# A minibinder against dephospho-CoA kinase

The target, dephospho-CoA kinase from Actinomycetes: MGVPRILITGMSGVGKSTLLSALGDRGHRVIDTDYGPWKTADGLWDEPRVSELLDSVASVVVAGTVENQGRFYDRLDHRVLLSAPEEVILARVAHRTNNPYGRTESDRRDIRLNLRMIEPLLRTRATMELDGTDPVERLADRVEKLLLE

The starting binder, 72 residues long: QEEDEQERIIAEIIRRLFEALEEEIRKAATGEDDEDDPSRRSKPILSLLELASKIFKKILRFIDFMFPSRRR

The site centered on a helical stretch of the target, where Arg109, Arg112 and Arg116 offered positive charge and Leu113, Met117, Ile118 and Leu121 offered a hydrophobic surface. Glu67 and Asn68 lay in a neighboring loop. Two binder helices covered this site, and every replacement below was made in the binder. All structures and changes in binding came from computation, not experiment.

## The edges and the arginine-rich patch

Round 1 changed lysine 27 to arginine and phenylalanine 67 to tyrosine. Bearing these replacements, the binder was predicted to bind more strongly. Arg27 in the first helix remained near the target's like-charged Arg112 and Arg116, but now rested against Arg112. Tyr67, in the tail, kept the contact with the target's Arg125 and added a hydrogen bond to Thr124, which phenylalanine's side chain cannot make. Either could have helped, and both were carried forward.

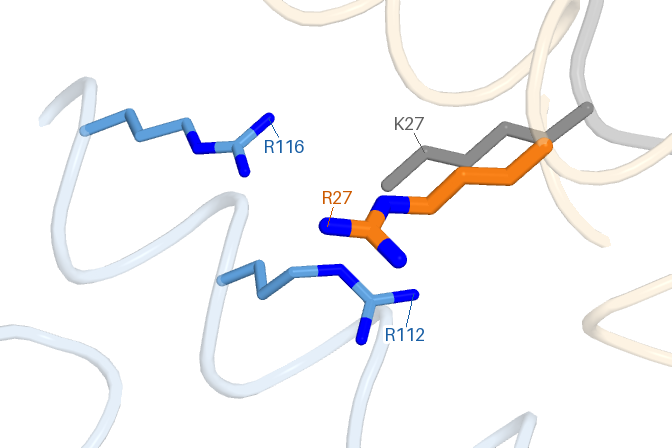
Lysine 27 to arginine beside Arg112 and Arg116, with the old side chain gray, the new one orange and target residues blue. These views use one predicted model apiece and draw its polar contacts as dashes; some don't hold up in repeat predictions, and the text doesn't count them.

Round 2 tried glutamate 23 to glutamine and leucine 51 to methionine. According to the prediction, this variant bound about as well as the running best. Gln23 hydrogen-bonded to the target's Arg116, which glutamate had only grazed. Met51 kept leucine's contacts with the target's Arg109, Asp110 and Leu113 and also reached Ser106. Despite the added contacts, neither was kept.

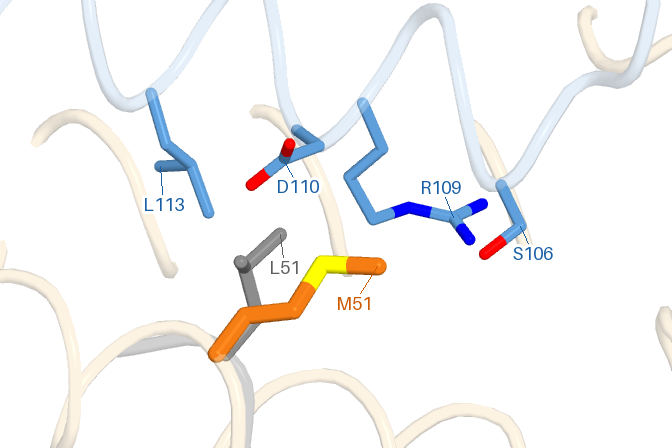
Leucine 51 to methionine, with the target's Ser106, Arg109, Asp110 and Leu113.

Round 3 changed aspartate 36 to alanine and serine 47 to leucine. Our model suggested little effect on recognition of the target. Loop position 36 made no lasting contact either way, and position 47 merely traded a glancing touch on the target's Arg109 for one on Ser106. The running best stood.

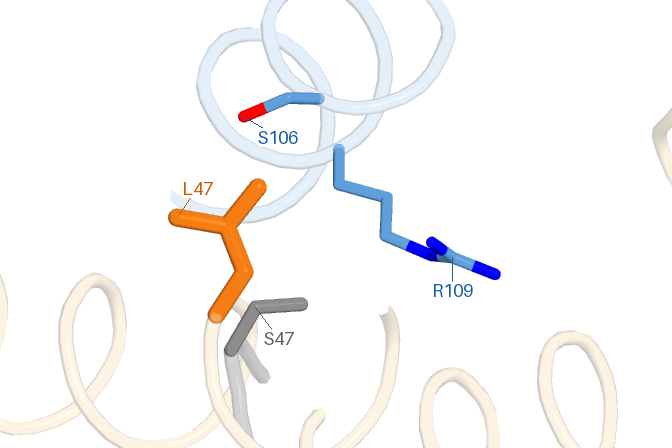
Serine 47 to leucine, near the target's Ser106 and Arg109.

Round 4 took arginine 40 to methionine and arginine 61 to methionine, which seemed binding-neutral in the prediction. Position 40 gained contact with the target's Arg109, while Met61 still lay against its Leu44 and Glu67 but lost the salt bridge to Glu67. Gain and loss may have canceled, and the pair was dropped.

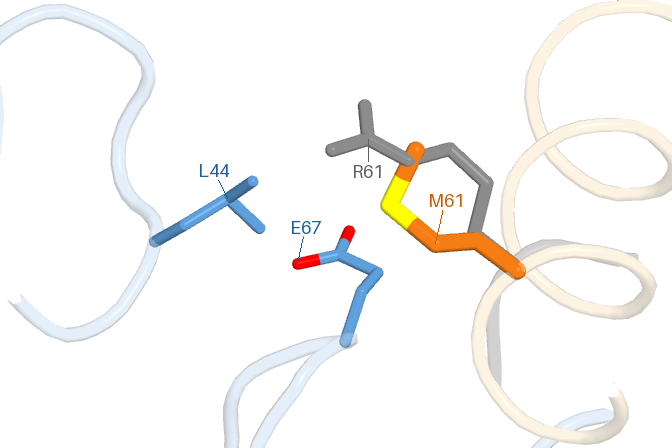
Arginine 61 to methionine, with the target's Leu44 and Glu67.

Round 5 changed phenylalanine 18 to glutamate and leucine 51 to glutamine, and predicted affinity increased. Position 18 had no stable target contact before or after. Gln51 gave up leucine's contact with the target's Leu113, stayed against Asp110, and hydrogen-bonded to Arg109 and to both the side chain and backbone of Ser106. An amide plausibly suited these polar neighbors better than leucine or methionine, though Glu18 may have contributed indirectly. Both joined the running best.

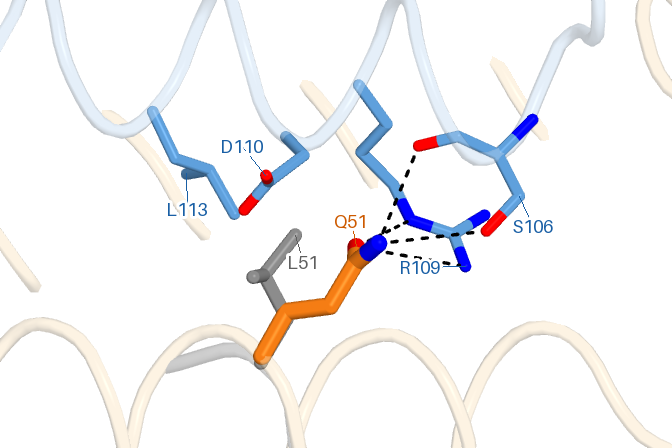
Leucine 51 to glutamine, among the target's Ser106, Arg109, Asp110 and Leu113.

## Along the second helix and its neighbors

Round 6 brought proline 44 to alanine and phenylalanine 62 to isoleucine. With these, the binder was expected to bind more strongly. Position 44 only brushed the target's Arg109 in either form, but alanine generally favors a helix more than proline does. Ile62 retained the target's Glu67 and Leu121 while losing Val66, Gln69, Ile118 and Leu122. The shrunken contact surface did not explain the gain. Both replacements were kept.

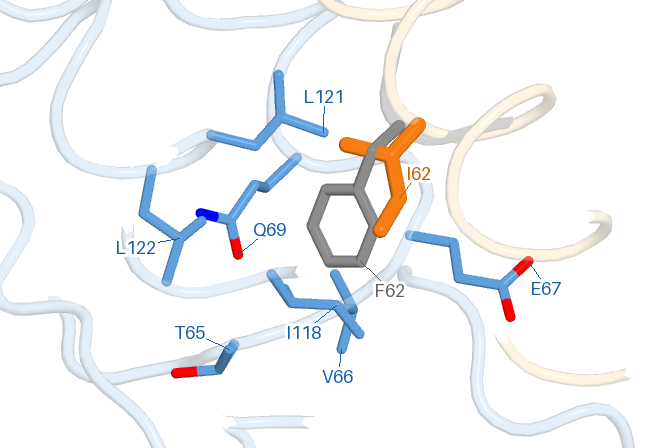
Phenylalanine 62 to isoleucine, with target residues including Glu67, Ile118, Leu121 and Leu122.

Round 7 tried leucine 48 to phenylalanine and phenylalanine 65 to isoleucine. The prediction had this variant binding worse than the running best. Phe48 met the same target residues as leucine, Arg109 and Leu113. Ile65 kept the target's Asn68 and Arg71 but exchanged Glu67 for Gly70. Farther away, the binder's Glu24 lost its salt bridges to the target's Arg112 and Arg116, which may have been the cost. The pair was discarded.

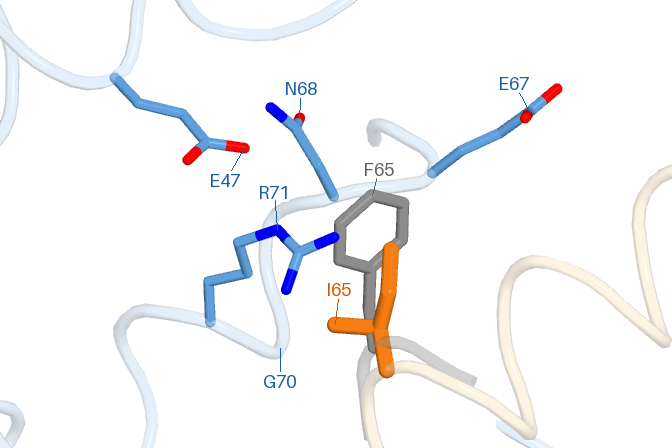
Phenylalanine 65 to isoleucine, beside the target's Glu67, Asn68, Gly70 and Arg71.

Round 8 changed leucine 48 to isoleucine and isoleucine 62 to valine. Our model suggested essentially unchanged recognition. Ile48 held the target's Arg109 but let go of Leu113, and Val62 still reached its Glu67 and Leu121. A small branched side chain apparently sufficed at position 62, but neither replacement was adopted.

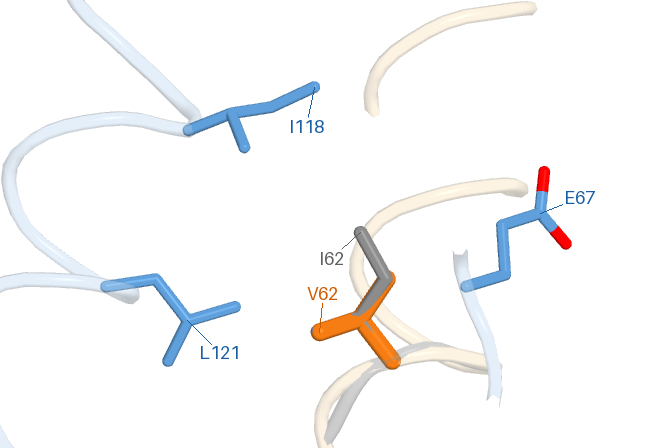
Isoleucine 62 to valine, with the target's Glu67, Ile118 and Leu121.

Round 9, isoleucine 13 to leucine with phenylalanine 65 to tyrosine, looked neutral for predicted binding. Leu13 settled against the target's Met117 and Leu121, where isoleucine had only skimmed Met117. Tyr65 reproduced phenylalanine's contacts with the target's Glu67, Asn68 and Arg71, its hydroxyl finding no hydrogen-bond partner there. The running best stayed.

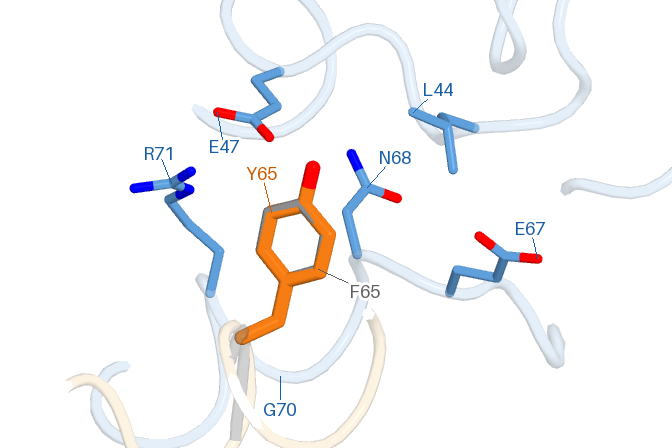
Phenylalanine 65 to tyrosine, with target residues including Glu67, Asn68 and Arg71.

## The first helix and the hydrophobic center

Round 10 changed glutamate 24 to serine and arginine 27 to serine, and computed affinity fell sharply. Glu24 had lain against the target's Arg109 and formed salt bridges with Arg112 and Arg116, while Arg27 had leaned on Arg112. Neither short serine maintained any target contact. Relief from like-charge neighbors, including the target's Glu105 near Glu24, apparently could not offset that loss. The two effects could not be separated, and both replacements were rejected.

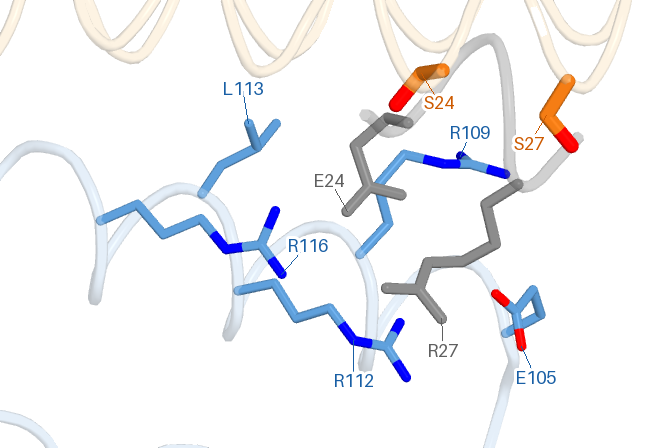
Glutamate 24 to serine and arginine 27 to serine, facing the target's Glu105, Arg109, Arg112, Leu113 and Arg116.

Round 11 took alanine 20 to glycine and isoleucine 59 to glycine. Bearing these, the binder bound more strongly in the model. Position 20 remained in marginal contact with the target's Leu113 and Arg116, while position 59 lost its firm hold on Met117 and Ile118. Elsewhere, the binder's Ile9 reached the target's Thr124, Ile13 met Met117, and Arg16 hydrogen-bonded to the backbone of Arg116, although Glu24 lost its salt bridge to that arginine. Glycine usually destabilizes helices, but less bulk may have let the binder reseat itself. Both were carried forward.

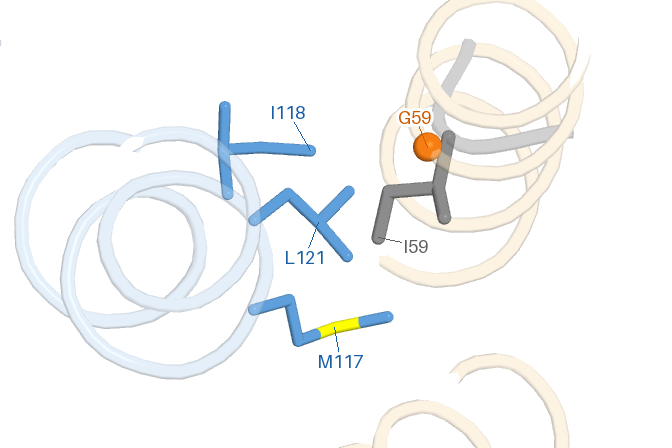
Isoleucine 59 to glycine, opposite the target's Met117, Ile118 and Leu121.

Round 12 tried arginine 16 to asparagine and phenylalanine 65 to asparagine. According to the prediction, the variant bound much like the running best. Asn16 preserved the hydrogen bond to the target's Arg116 backbone and touched Met117 instead of Pro120. Asn65 hydrogen-bonded to the target's Arg71 and Glu67 backbone, perhaps compensating for the missing ring. Neither was retained.

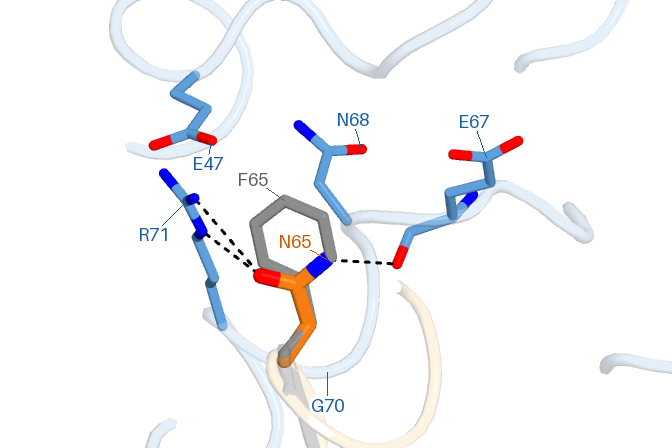
Phenylalanine 65 to asparagine, with target residues including Glu67, Asn68 and Arg71.

Round 13 changed glycine 59 to lysine and methionine 66 to phenylalanine. Our model suggested that this severely hindered recognition. Lys59 pressed against the target's Met117 and Ile118, bringing charge to a hydrophobic surface. Phe66 kept methionine's contacts with the target's Tyr73, Leu121, Leu122 and Arg125 and added Gly70. Meanwhile, the binder's Ile13 and Arg16 lost their holds on the target's Met117 and Arg116, respectively. Either bulkier residue might have displaced the first helix, and both were discarded.

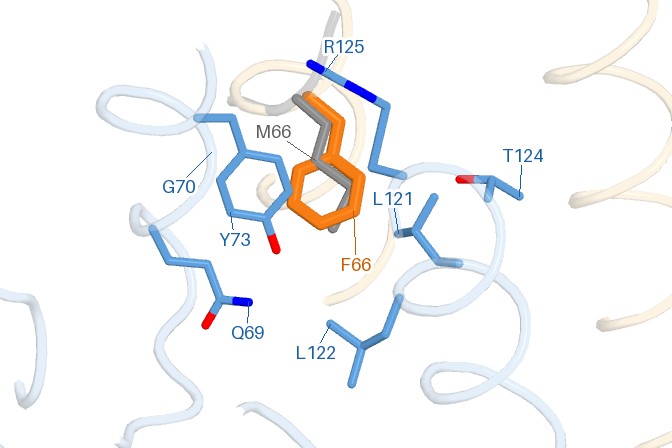
Methionine 66 to phenylalanine, with target residues including Gly70, Tyr73, Leu121, Leu122 and Arg125.

## Around the target's Arg116 and Met117

Round 14, arginine 16 to asparagine with leucine 17 to tyrosine, appeared binding-neutral in the calculation. Asn16 hydrogen-bonded to the target's Arg116 but lost Pro120, and Tyr17 spread from Met117 onto Leu113 and Arg116. The binder's Glu19 lost its salt bridge to Arg116, possibly offsetting the broader contact. The running best remained.

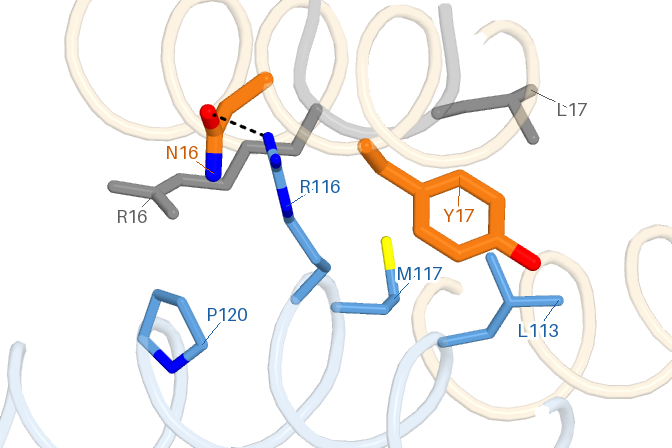
Arginine 16 to asparagine and leucine 17 to tyrosine, with the target's Leu113, Arg116, Met117 and Pro120.

Round 15 paired arginine 16 to asparagine with serine 47 to glutamate, and predicted affinity held about level. Asn16 again kept the bond to the target's Arg116 backbone. Glu47 turned serine's hydrogen bond with the target's Arg109 into a salt bridge and bonded to Ser106, but nearby Gln51 of the binder slipped off Asp110 and Leu113. The pair was not kept.

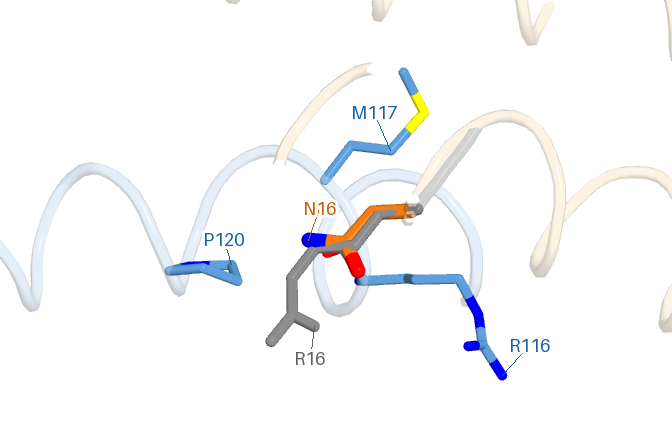
Arginine 16 to asparagine, beside the target's Arg116, Met117 and Pro120.

Round 16 changed aspartate 37 to alanine and isoleucine 55 to threonine. So modified, the binder was predicted to bind with similar strength. Loop position 37 had no persistent target contact either way. Thr55, branched like isoleucine, preserved its contacts with the target's Leu113, Asn114, Met117 and Ile118. Neither was adopted.

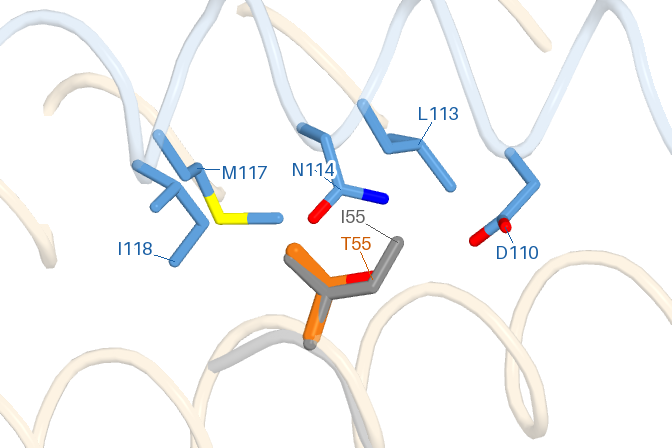
Isoleucine 55 to threonine, with the target's Asp110, Leu113, Asn114, Met117 and Ile118.

## What the target favors

The best design was the one from round 11, which also carried the replacements from rounds 1, 5 and 6. It was predicted to bind far better than the start, with a confidently modelled interface.

Its sequence: QEEDEQERIIAEIIRRLEEGLEEEIRRAATGEDDEDDPSRRSKAILSLLEQASKIFKKGLRIIDFMYPSRRR

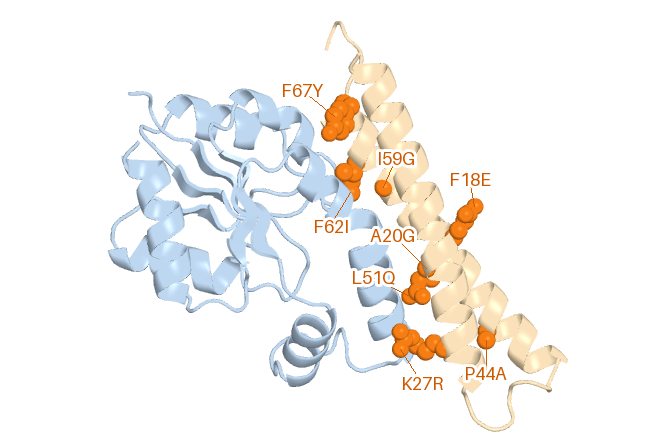
The final complex, with the target pale blue, the binder pale orange and side chains that differ from the start as orange spheres.

Because replacements came in pairs, single-position preferences remained inferences. At the target's arginine-rich patch, the predictions favored long side chains, with acidic Glu24 and Arg27 against Arg112, and a hydrogen-bonding Gln51 between Ser106 and Arg109. Over the target's Leu113, Met117, Ile118 and Leu121, they favored hydrophobic cover from the binder's Leu17, Ile55 and a compact Ile62, with glycine at 20 and 59 leaving room. The binder's Met66 and Tyr67 held the far end, by the target's Thr124 and Arg125. Position 16 accepted arginine or asparagine, and position 65 an aromatic ring or asparagine.

The predictions argued against shortening 24 and 27 together, against lysine 59 with phenylalanine 66, and against phenylalanine 48 with isoleucine 65. Added contacts alone often brought no predicted gain, so a replacement was best judged by what happened across the whole interface.